A nanobody against a putative pterin-4-alpha-carbinolamine dehydratase from Streptomyces

The surface that the nanobody covered on this putative pterin-4-alpha-carbinolamine dehydratase was one face of a helix, the loop after it and the edge of a neighbouring strand. All structures and binding outcomes here were predicted by a computer model, and none was measured.

Target sequence: MVATRLDESQIEQRMSGADMADWHRTGDVLRRSIEVYDFSTAVNVVHDIVYHVKTLDRHPEVHIRGNQVSFVIRSDGGLTDTDLELAHRIERAAGSHVRGYA

Starting nanobody: EVQLVESGGGLVQPGGSLTLSCAASGSGIIAVVMAWYRQAPGKKRELVAGINYDGRTLYMDSVKGRFTISRDNAKNSVYLQMNSLRAEDTAVYYCAAFVLRSGIVTFYWGQGTLVTVSS

Folding the sequences together gives this model.
């Protein structure tokens, strides 16, 4: 797979959507942290990410600390179209778990 | 050091069955998600099935009803029972795992096992 490197304006455009509002960029790194109800929910989020990113050759770095799950996407040589698509798919898989009430 | 070791691939006729196995080796690990991916020649690697630590499963549509994923948490092992195999199931099958150790989830790939479905 050949990933298309994005320039600064393309990155800004891709991150301006409402679904990306809670993602943070520092250089070539994208980050997302969420708080969920418990560890079992954190495991389910990770499982859903596997399902939602099934067509990409990339997976985020994931940290689980209790009920907090953090995602990190790092890209050597600049963020690519694939990196932003991965972030979008992570948000689709995880976003509904963040503040859901039972 | 965590390693994934697959086994069970081989040559089988259409309509046949195979069972793939994969074990995650290492101490102090929890495989929070284990999965099987496959890659046919000239195609992208794609998810086949996944299973989380609590036993929740997911499958790609084309394998539902034919493939069953299961796991043994005590052994950090995952299995893929493949029934009613078709030529389009021919691929290198990769075990994958999201492994929690000391608060960090690290993703690992196995080396792959070839499944060939041919008359």
């Amino acid at each position: 797979m050949v990933a298309t490197r994005l320039d600064e304006s393309q990155i800004e455009q891709r991150m301006s959507g409402a679904d990306m509002a809670d993602w943070h960029r520092t250089g070539d790194v994208l980050r997302r942290s969420i708080e969920v109800y418990d560890f079992s929910t954190a495991v389910n989020v990770v499982h859903d990410i596997v399902y939602h990113v099934k067509t990409l050759d990339r997976h985020p770095e994931v940290h689980i600390r209790g009920n907090q799950v953090s995602f990190v996407i790092r890209s050597d040589g600049g963020l690519t179209d694939t990196d932003l698509e991965l972030a979008h798919r992570i948000e689709r898989a995880a976003g509904s778990h963040v503040r859901g009430y039972a | 050091e965590v390693q994934l070791v697959e086994s069970g691939g081989g040559l089988v006729q259409p309509g046949g069955s195979l069972t793939l196995s994969c074990a995650a080796s290492g101490s102090g690990i929890i495989a929070v998600v284990m999965a099987w991916y496959r890659q046919a020649p000239g195609k992208k690697r794609e998810l086949v099935a996944g299973i989380n630590y609590d036993g929740r499963t997911l499958y790609m549509d084309s394998v539902k009803g034919r493939f069953t994923i299961s796991r043994d948490n005590a052994k950090n092992s995952v299995y893929l029972q493949m029934n009613s195999l078709r030529a389009e199931d021919t691929a290198v099958y990769y075990c994958a795992a999201f492994v929690l150790r000391s608060g960090i989830v690290t993703f690992y790939w196995g080396q792959g096992t070839l499944v060939t479905v041919s008359s």

Residues are numbered sequentially along each chain, without an antibody scheme. At the start, the nanobody's CDR1 and CDR2 loops lay across target helix residues V43, V46, H47 and Y51, with polar links to target S40, N44 and D48. CDR3 reached target F39, V50 and H59 and paired its backbone with target V62 and I64. Each variant was built on the best design so far, the reference. Swaps always came in groups, so none was tested alone.

The first variant combined N52→F and F107→Y and was less likely to bind, by the model. Binder N52 had rested on target V43 and H47 and hydrogen-bonded to N44, while binder F107 had met target H59. No reliable pose emerged, but a phenyl ring may have been too bulky so close to the helix.

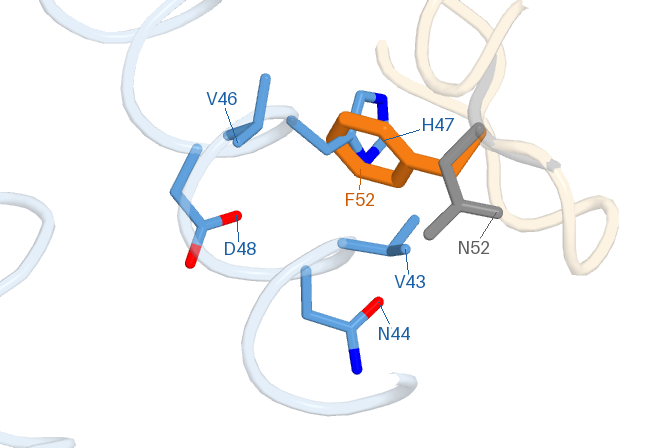
N52→F overlaid on the earlier pose, with the old side chain gray, the new one orange and target residues, including V43, N44 and H47, blue. Here and below, any dashes link polar atoms that lie close in one sampled model; only those that persist from model to model count as bonds in the text.

F98→L with V105→I was predicted to be harmful. Binder F98 had spanned target V46, V50 and H59, and binder V105 had lain against target V62 and I64. The new contacts were uncertain, though leucine plausibly covered less of that hydrophobic patch than the ring had.

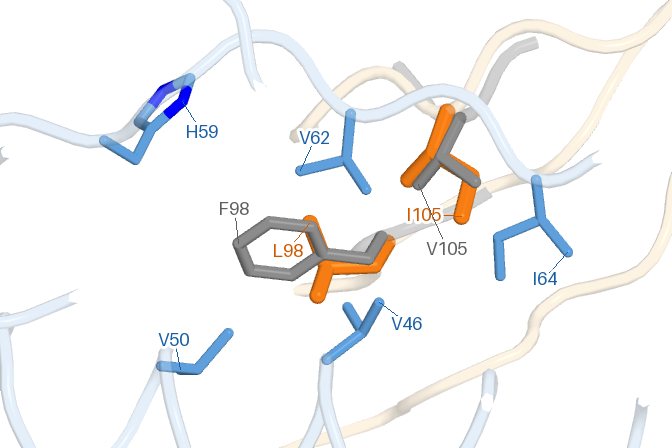
F98→L and V105→I beside target V46, V50, H59, V62 and I64.

Swapping Y53→R, R56→Y, V105→I and F107→L together lowered the modelled likelihood of binding. Binder R56 had formed a salt bridge with target D48, which a neutral tyrosine cannot reproduce. With four changes and no dependable placement, that was only one possible cause.

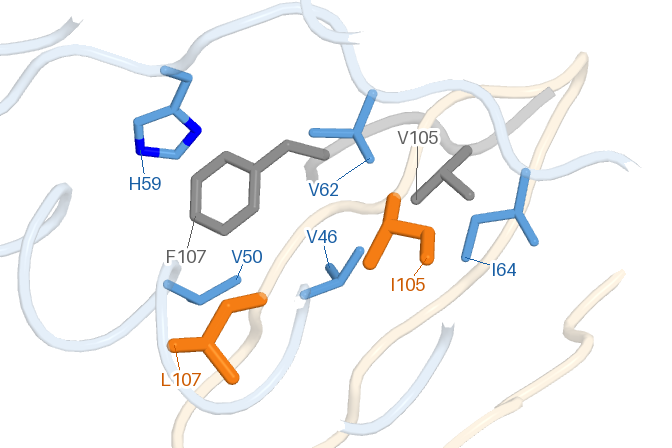
V105→I and F107→L near target H59, V62 and I64.

Next came G50→S and N52→Q in CDR2, a pair predicted to do harm. Both binder positions had faced target H47, the glycine only grazing it. The model could not settle this complex, and since both swaps added bulk, crowding against the helix was a reasonable guess.

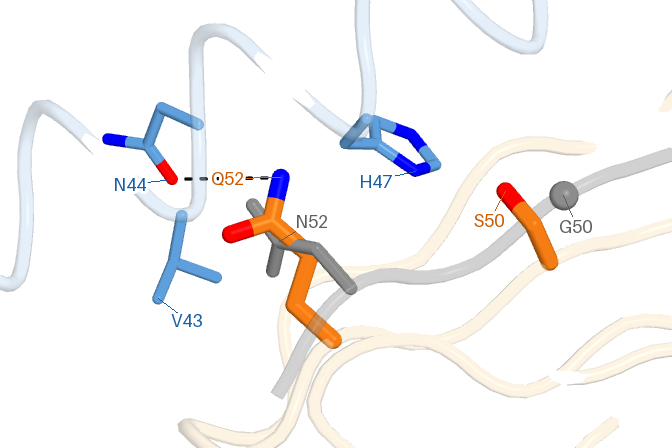
G50→S and N52→Q with target V43, N44 and H47.

A variant carrying V32→F, L58→V, F98→S and I104→S came out less likely to bind in the model. The original residues had covered target V43, H47, Y51, V46, V50, H59 and H63. Three swaps trimmed hydrophobic side chains and probably reduced that cover, although there was no trustworthy pose to confirm it.

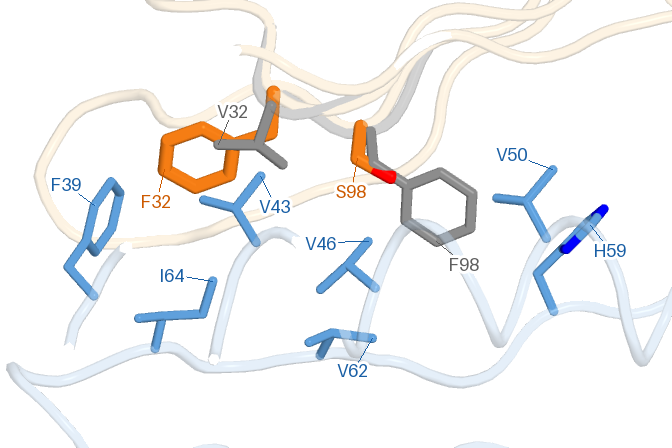
F98→S and V32→F laid onto the earlier pose, near target V43, V46, V50 and H59.

The prediction for V32→I with F107→D was that they were harmful. Binder V32 had touched target V43, and binder F107 had leaned on target H59. The arrangement was unresolved, but trading a ring for a small, charged group that prefers water seemed the more disruptive change.

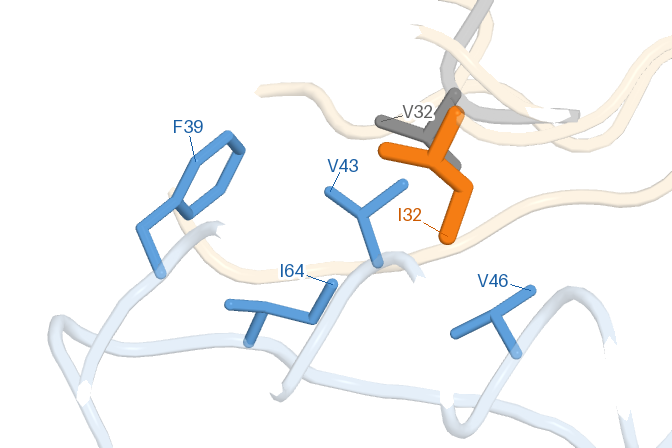
V32→I on the earlier pose, among target F39, V43, V46 and I64.

I51→L and R56→E made binding less likely, by the model. Binder I51 had only brushed target H47, whereas binder R56 had lain along it and paired with target D48. Glutamate could have turned that attraction into repulsion, an inference from charge alone because the variant had no firm pose.

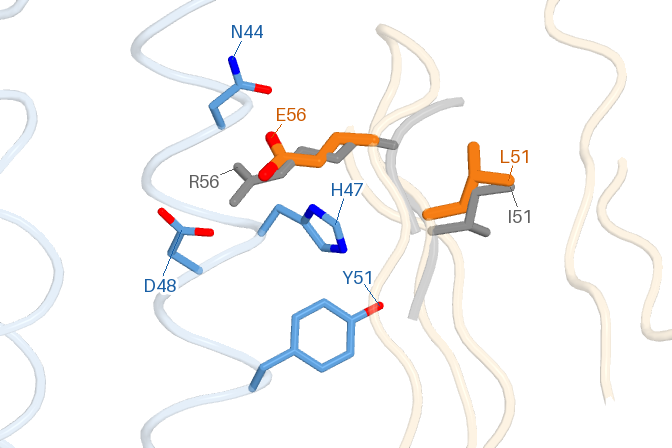
I51→L and R56→E facing target N44, H47, D48 and Y51.

F98→W and G103→T, both in CDR3, were predicted to be helpful, and this variant became the reference. Binder T103 kept the backbone hydrogen bond to target I64 and added packing against target R65, where glycine had offered no side chain. Binder W98 held target V50 but gave up the phenylalanine's contacts with V46 and H59. The gain may have come from the added strand contact, the broader ring or both.

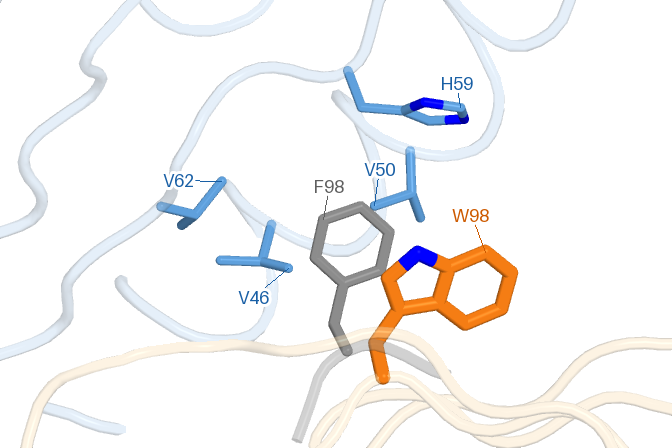
F98→W beside target V46, V50, H59 and V62.

On that background, I30→L with V33→Y was much less likely to bind, according to the model. In the reference, binder I30 had sat against target F39 and binder V33 against target H47. Tyrosine may have been too large for the valine's place on the helix, though the new geometry could not be established.

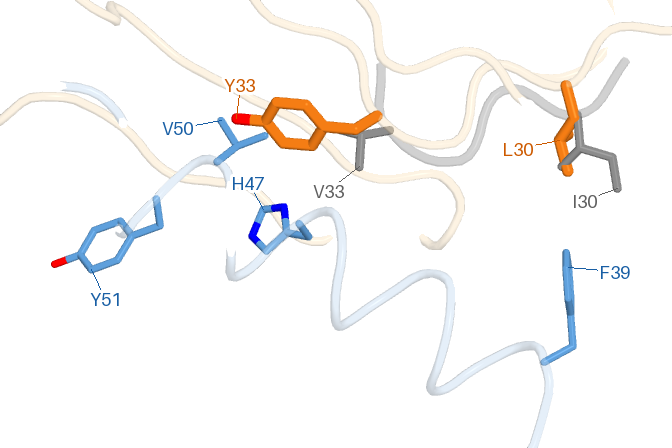
I30→L and V33→Y with target F39, H47, V50 and Y51.

L100→I together with V105→E was predicted to be very harmful. Binder L100 had contacted target F39 and I64, while binder V105 had covered target V62 and I64 and bonded to the V62 backbone. No convincing complex formed. Burying a carboxylate among those nonpolar side chains would be costly and might also have disturbed the strand pairing.

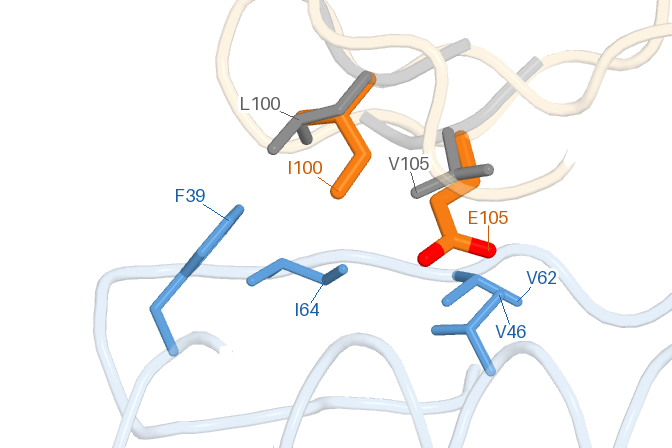
L100→I and V105→E superposed on the earlier pose, near target F39, V46, V62 and I64.

With V33→F, W98→Y, L100→Y and S102→W, the model found binding less likely. Binder F33 added target V50, binder Y98 gained target V46 and a hydrogen bond to H59, and binder Y100 bonded to the target I64 backbone. Binder W102 found no lasting partner. Meanwhile, binder N52 lost target V43 and binder D54 lost its hydrogen bond to target S40, so the rings may have gained local contacts at the expense of CDR2's fit.

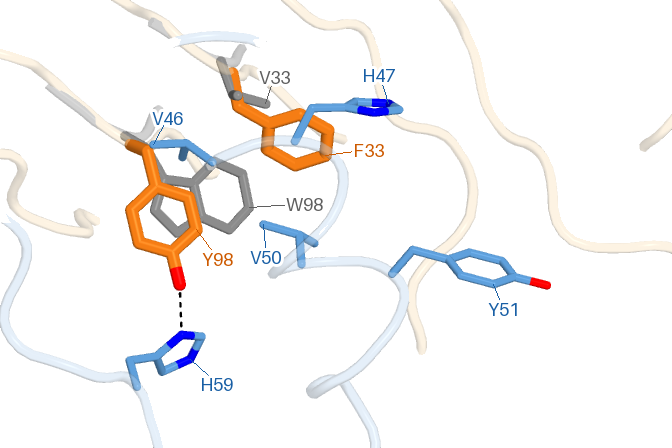
V33→F and W98→Y against target V46, H47, V50, Y51 and H59.

N52→S and F107→L made the nanobody more likely to bind, by the model, and both were carried into the new reference. Binder S52 let go of target V43 but kept H47 and the hydrogen bond to N44. Binder L107 just grazed target K54, where F107 by then had no stable contact. Binder V33 also gained target V50, and binder R56 gained target N44. A smaller residue at 52 may have let CDR2 settle closer, consistent with the setbacks involving phenylalanine and glutamine.

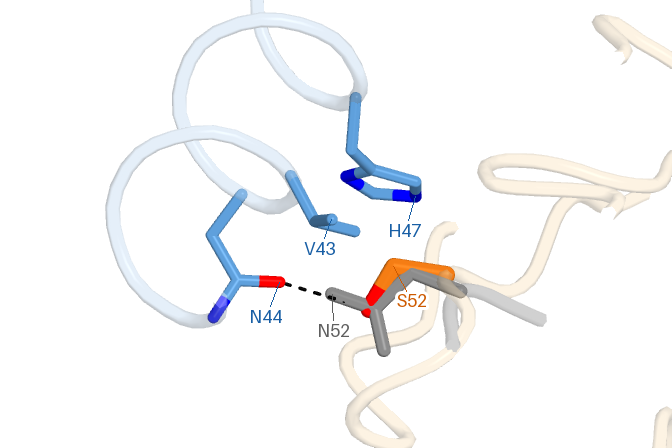
N52→S next to target V43, N44 and H47.

For D54→Q with R56→Q, the predicted harm was large. Binder D54 had hydrogen-bonded to target S40 and N44, while Q54 kept the S40 bond and rested on S40 and V43. Binder Q56 still touched target H47 but lost the backbone hydrogen bond to it, the N44 contact and the D48 salt bridge. Binder S52 also lost its bond to target N44. Fresh packing by binder L47 and W98 apparently could not compensate for this thinner polar network.

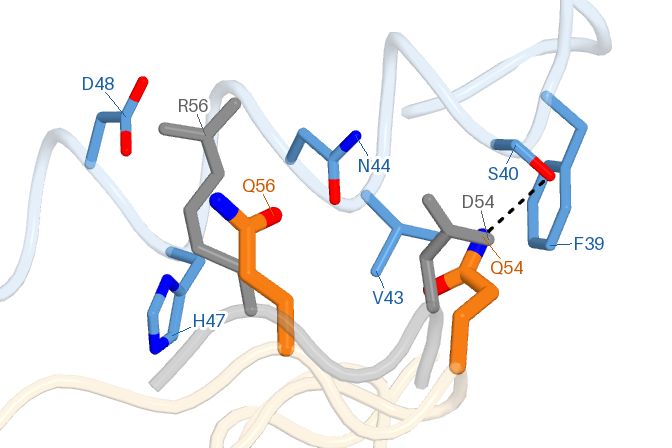
D54→Q and R56→Q along target S40, V43, N44, H47 and D48.

The combination of R56→S, L58→V, W98→F and I104→T was far less likely to bind, by the model. Every swap shortened a side chain, including those that had reached target D48, V50 and Y51. Lost reach across the helix was a plausible cause, but the placement was too uncertain to read.

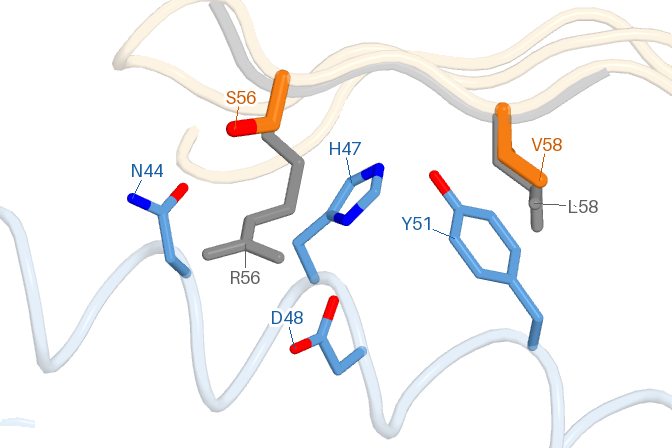
R56→S and L58→V overlaid on the earlier pose, with target N44, H47, D48 and Y51.

R56→Q paired with L58→V was predicted to be harmful. Of the arginine's contacts, binder Q56 retained only target N44, while binder V58 kept target Y51 and added H47. Elsewhere, binder V33 lost target V50 and binder W109 lost target K54. Since valine still reached the helix, losing the arginine looked the likelier cause.

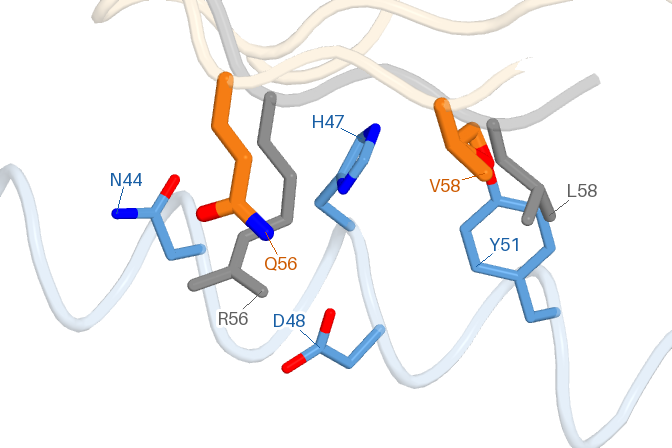
R56→Q and L58→V beside target N44, H47, D48 and Y51.

After R56→G and W98→L, the modelled likelihood of binding fell steeply. Glycine removed the side chain that had paired with target D48, and leucine replaced the ring that had covered target V50 and Y51. Both losses may have mattered, but the model gave no credible pose to examine.

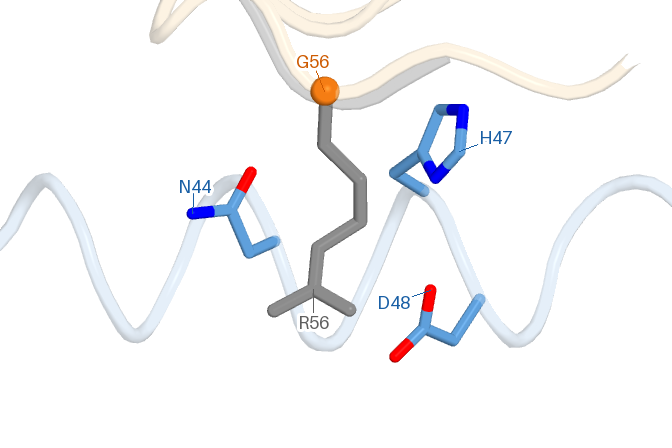
R56→G placed on the earlier pose, opposite target N44, H47 and D48.

V32→I, I51→V, Y53→I and S102→D were together predicted to help, and the variant became the reference. Binder I32 extended from target V43 to V46, and binder I53 settled on target V43, which tyrosine had only skimmed. Binder V51 and D102 stayed peripheral. Binder L47, L58 and W98 gained target V50, H47 and V46, respectively. Better hydrophobic cover of the helix probably outweighed the lost links from binder V33, Y37 and S52 to target V50, K54 and N44. V32→I had fared poorly alongside F107→D, a reminder that a group's outcome need not apply to each member.

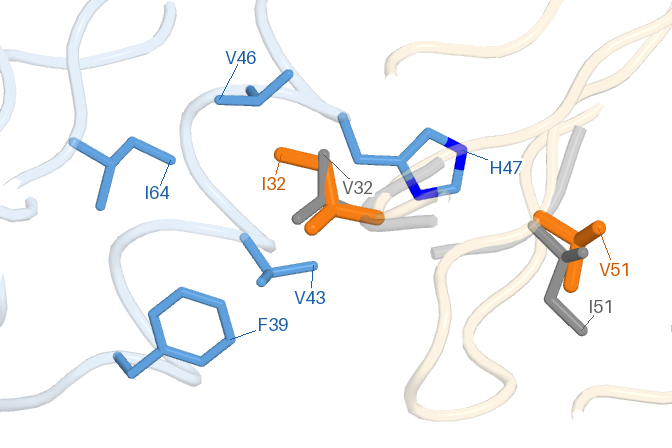
V32→I and I51→V near target F39, V43, V46, H47 and I64.

This design was the best overall and, by the model, far more likely to bind than the start. It carried V32→I, I51→V, N52→S, Y53→I, F98→W, S102→D, G103→T and F107→L.

Final nanobody: EVQLVESGGGLVQPGGSLTLSCAASGSGIIAIVMAWYRQAPGKKRELVAGVSIDGRTLYMDSVKGRFTISRDNAKNSVYLQMNSLRAEDTAVYYCAAWVLRDTIVTLYWGQGTLVTVSS

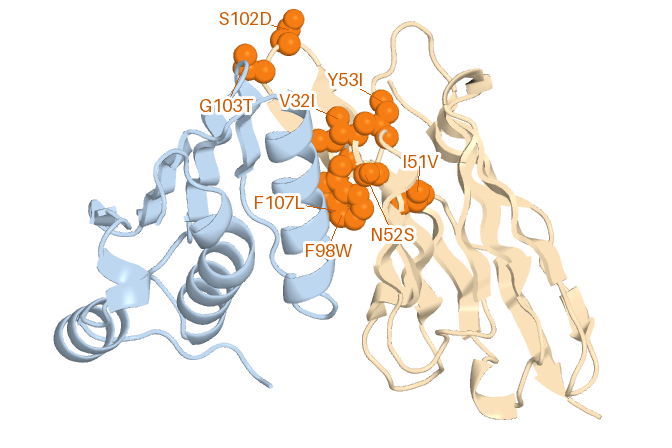
The whole final complex, with the target pale blue, the binder pale orange and side chains that differ from the start as orange spheres.

The predictions favored a binder that covered target V43, V46, H47, V50 and Y51 with medium-sized aliphatic side chains at binder positions 32, 33, 47, 53 and 58, and tryptophan at 98. Close to target H47, they favored small residues at binder 50 and 52. Along the strand, the preferred designs paired the backbones of binder T103 and V105 with target I64 and V62, with binder L100 against target F39.

On the helix's polar side, the predictions favored binder D54, bonded to target S40, and binder R56. Every variant that replaced this arginine fared worse, although in the final complex its only clear contact was with target N44, so the salt bridge may not have been the whole reason. The changes to avoid, all inferred from grouped swaps, were aromatic rings at binder 32 or 33, bulk at 52, small side chains at 98, negative charge at 105 and loss of the arginine at 56.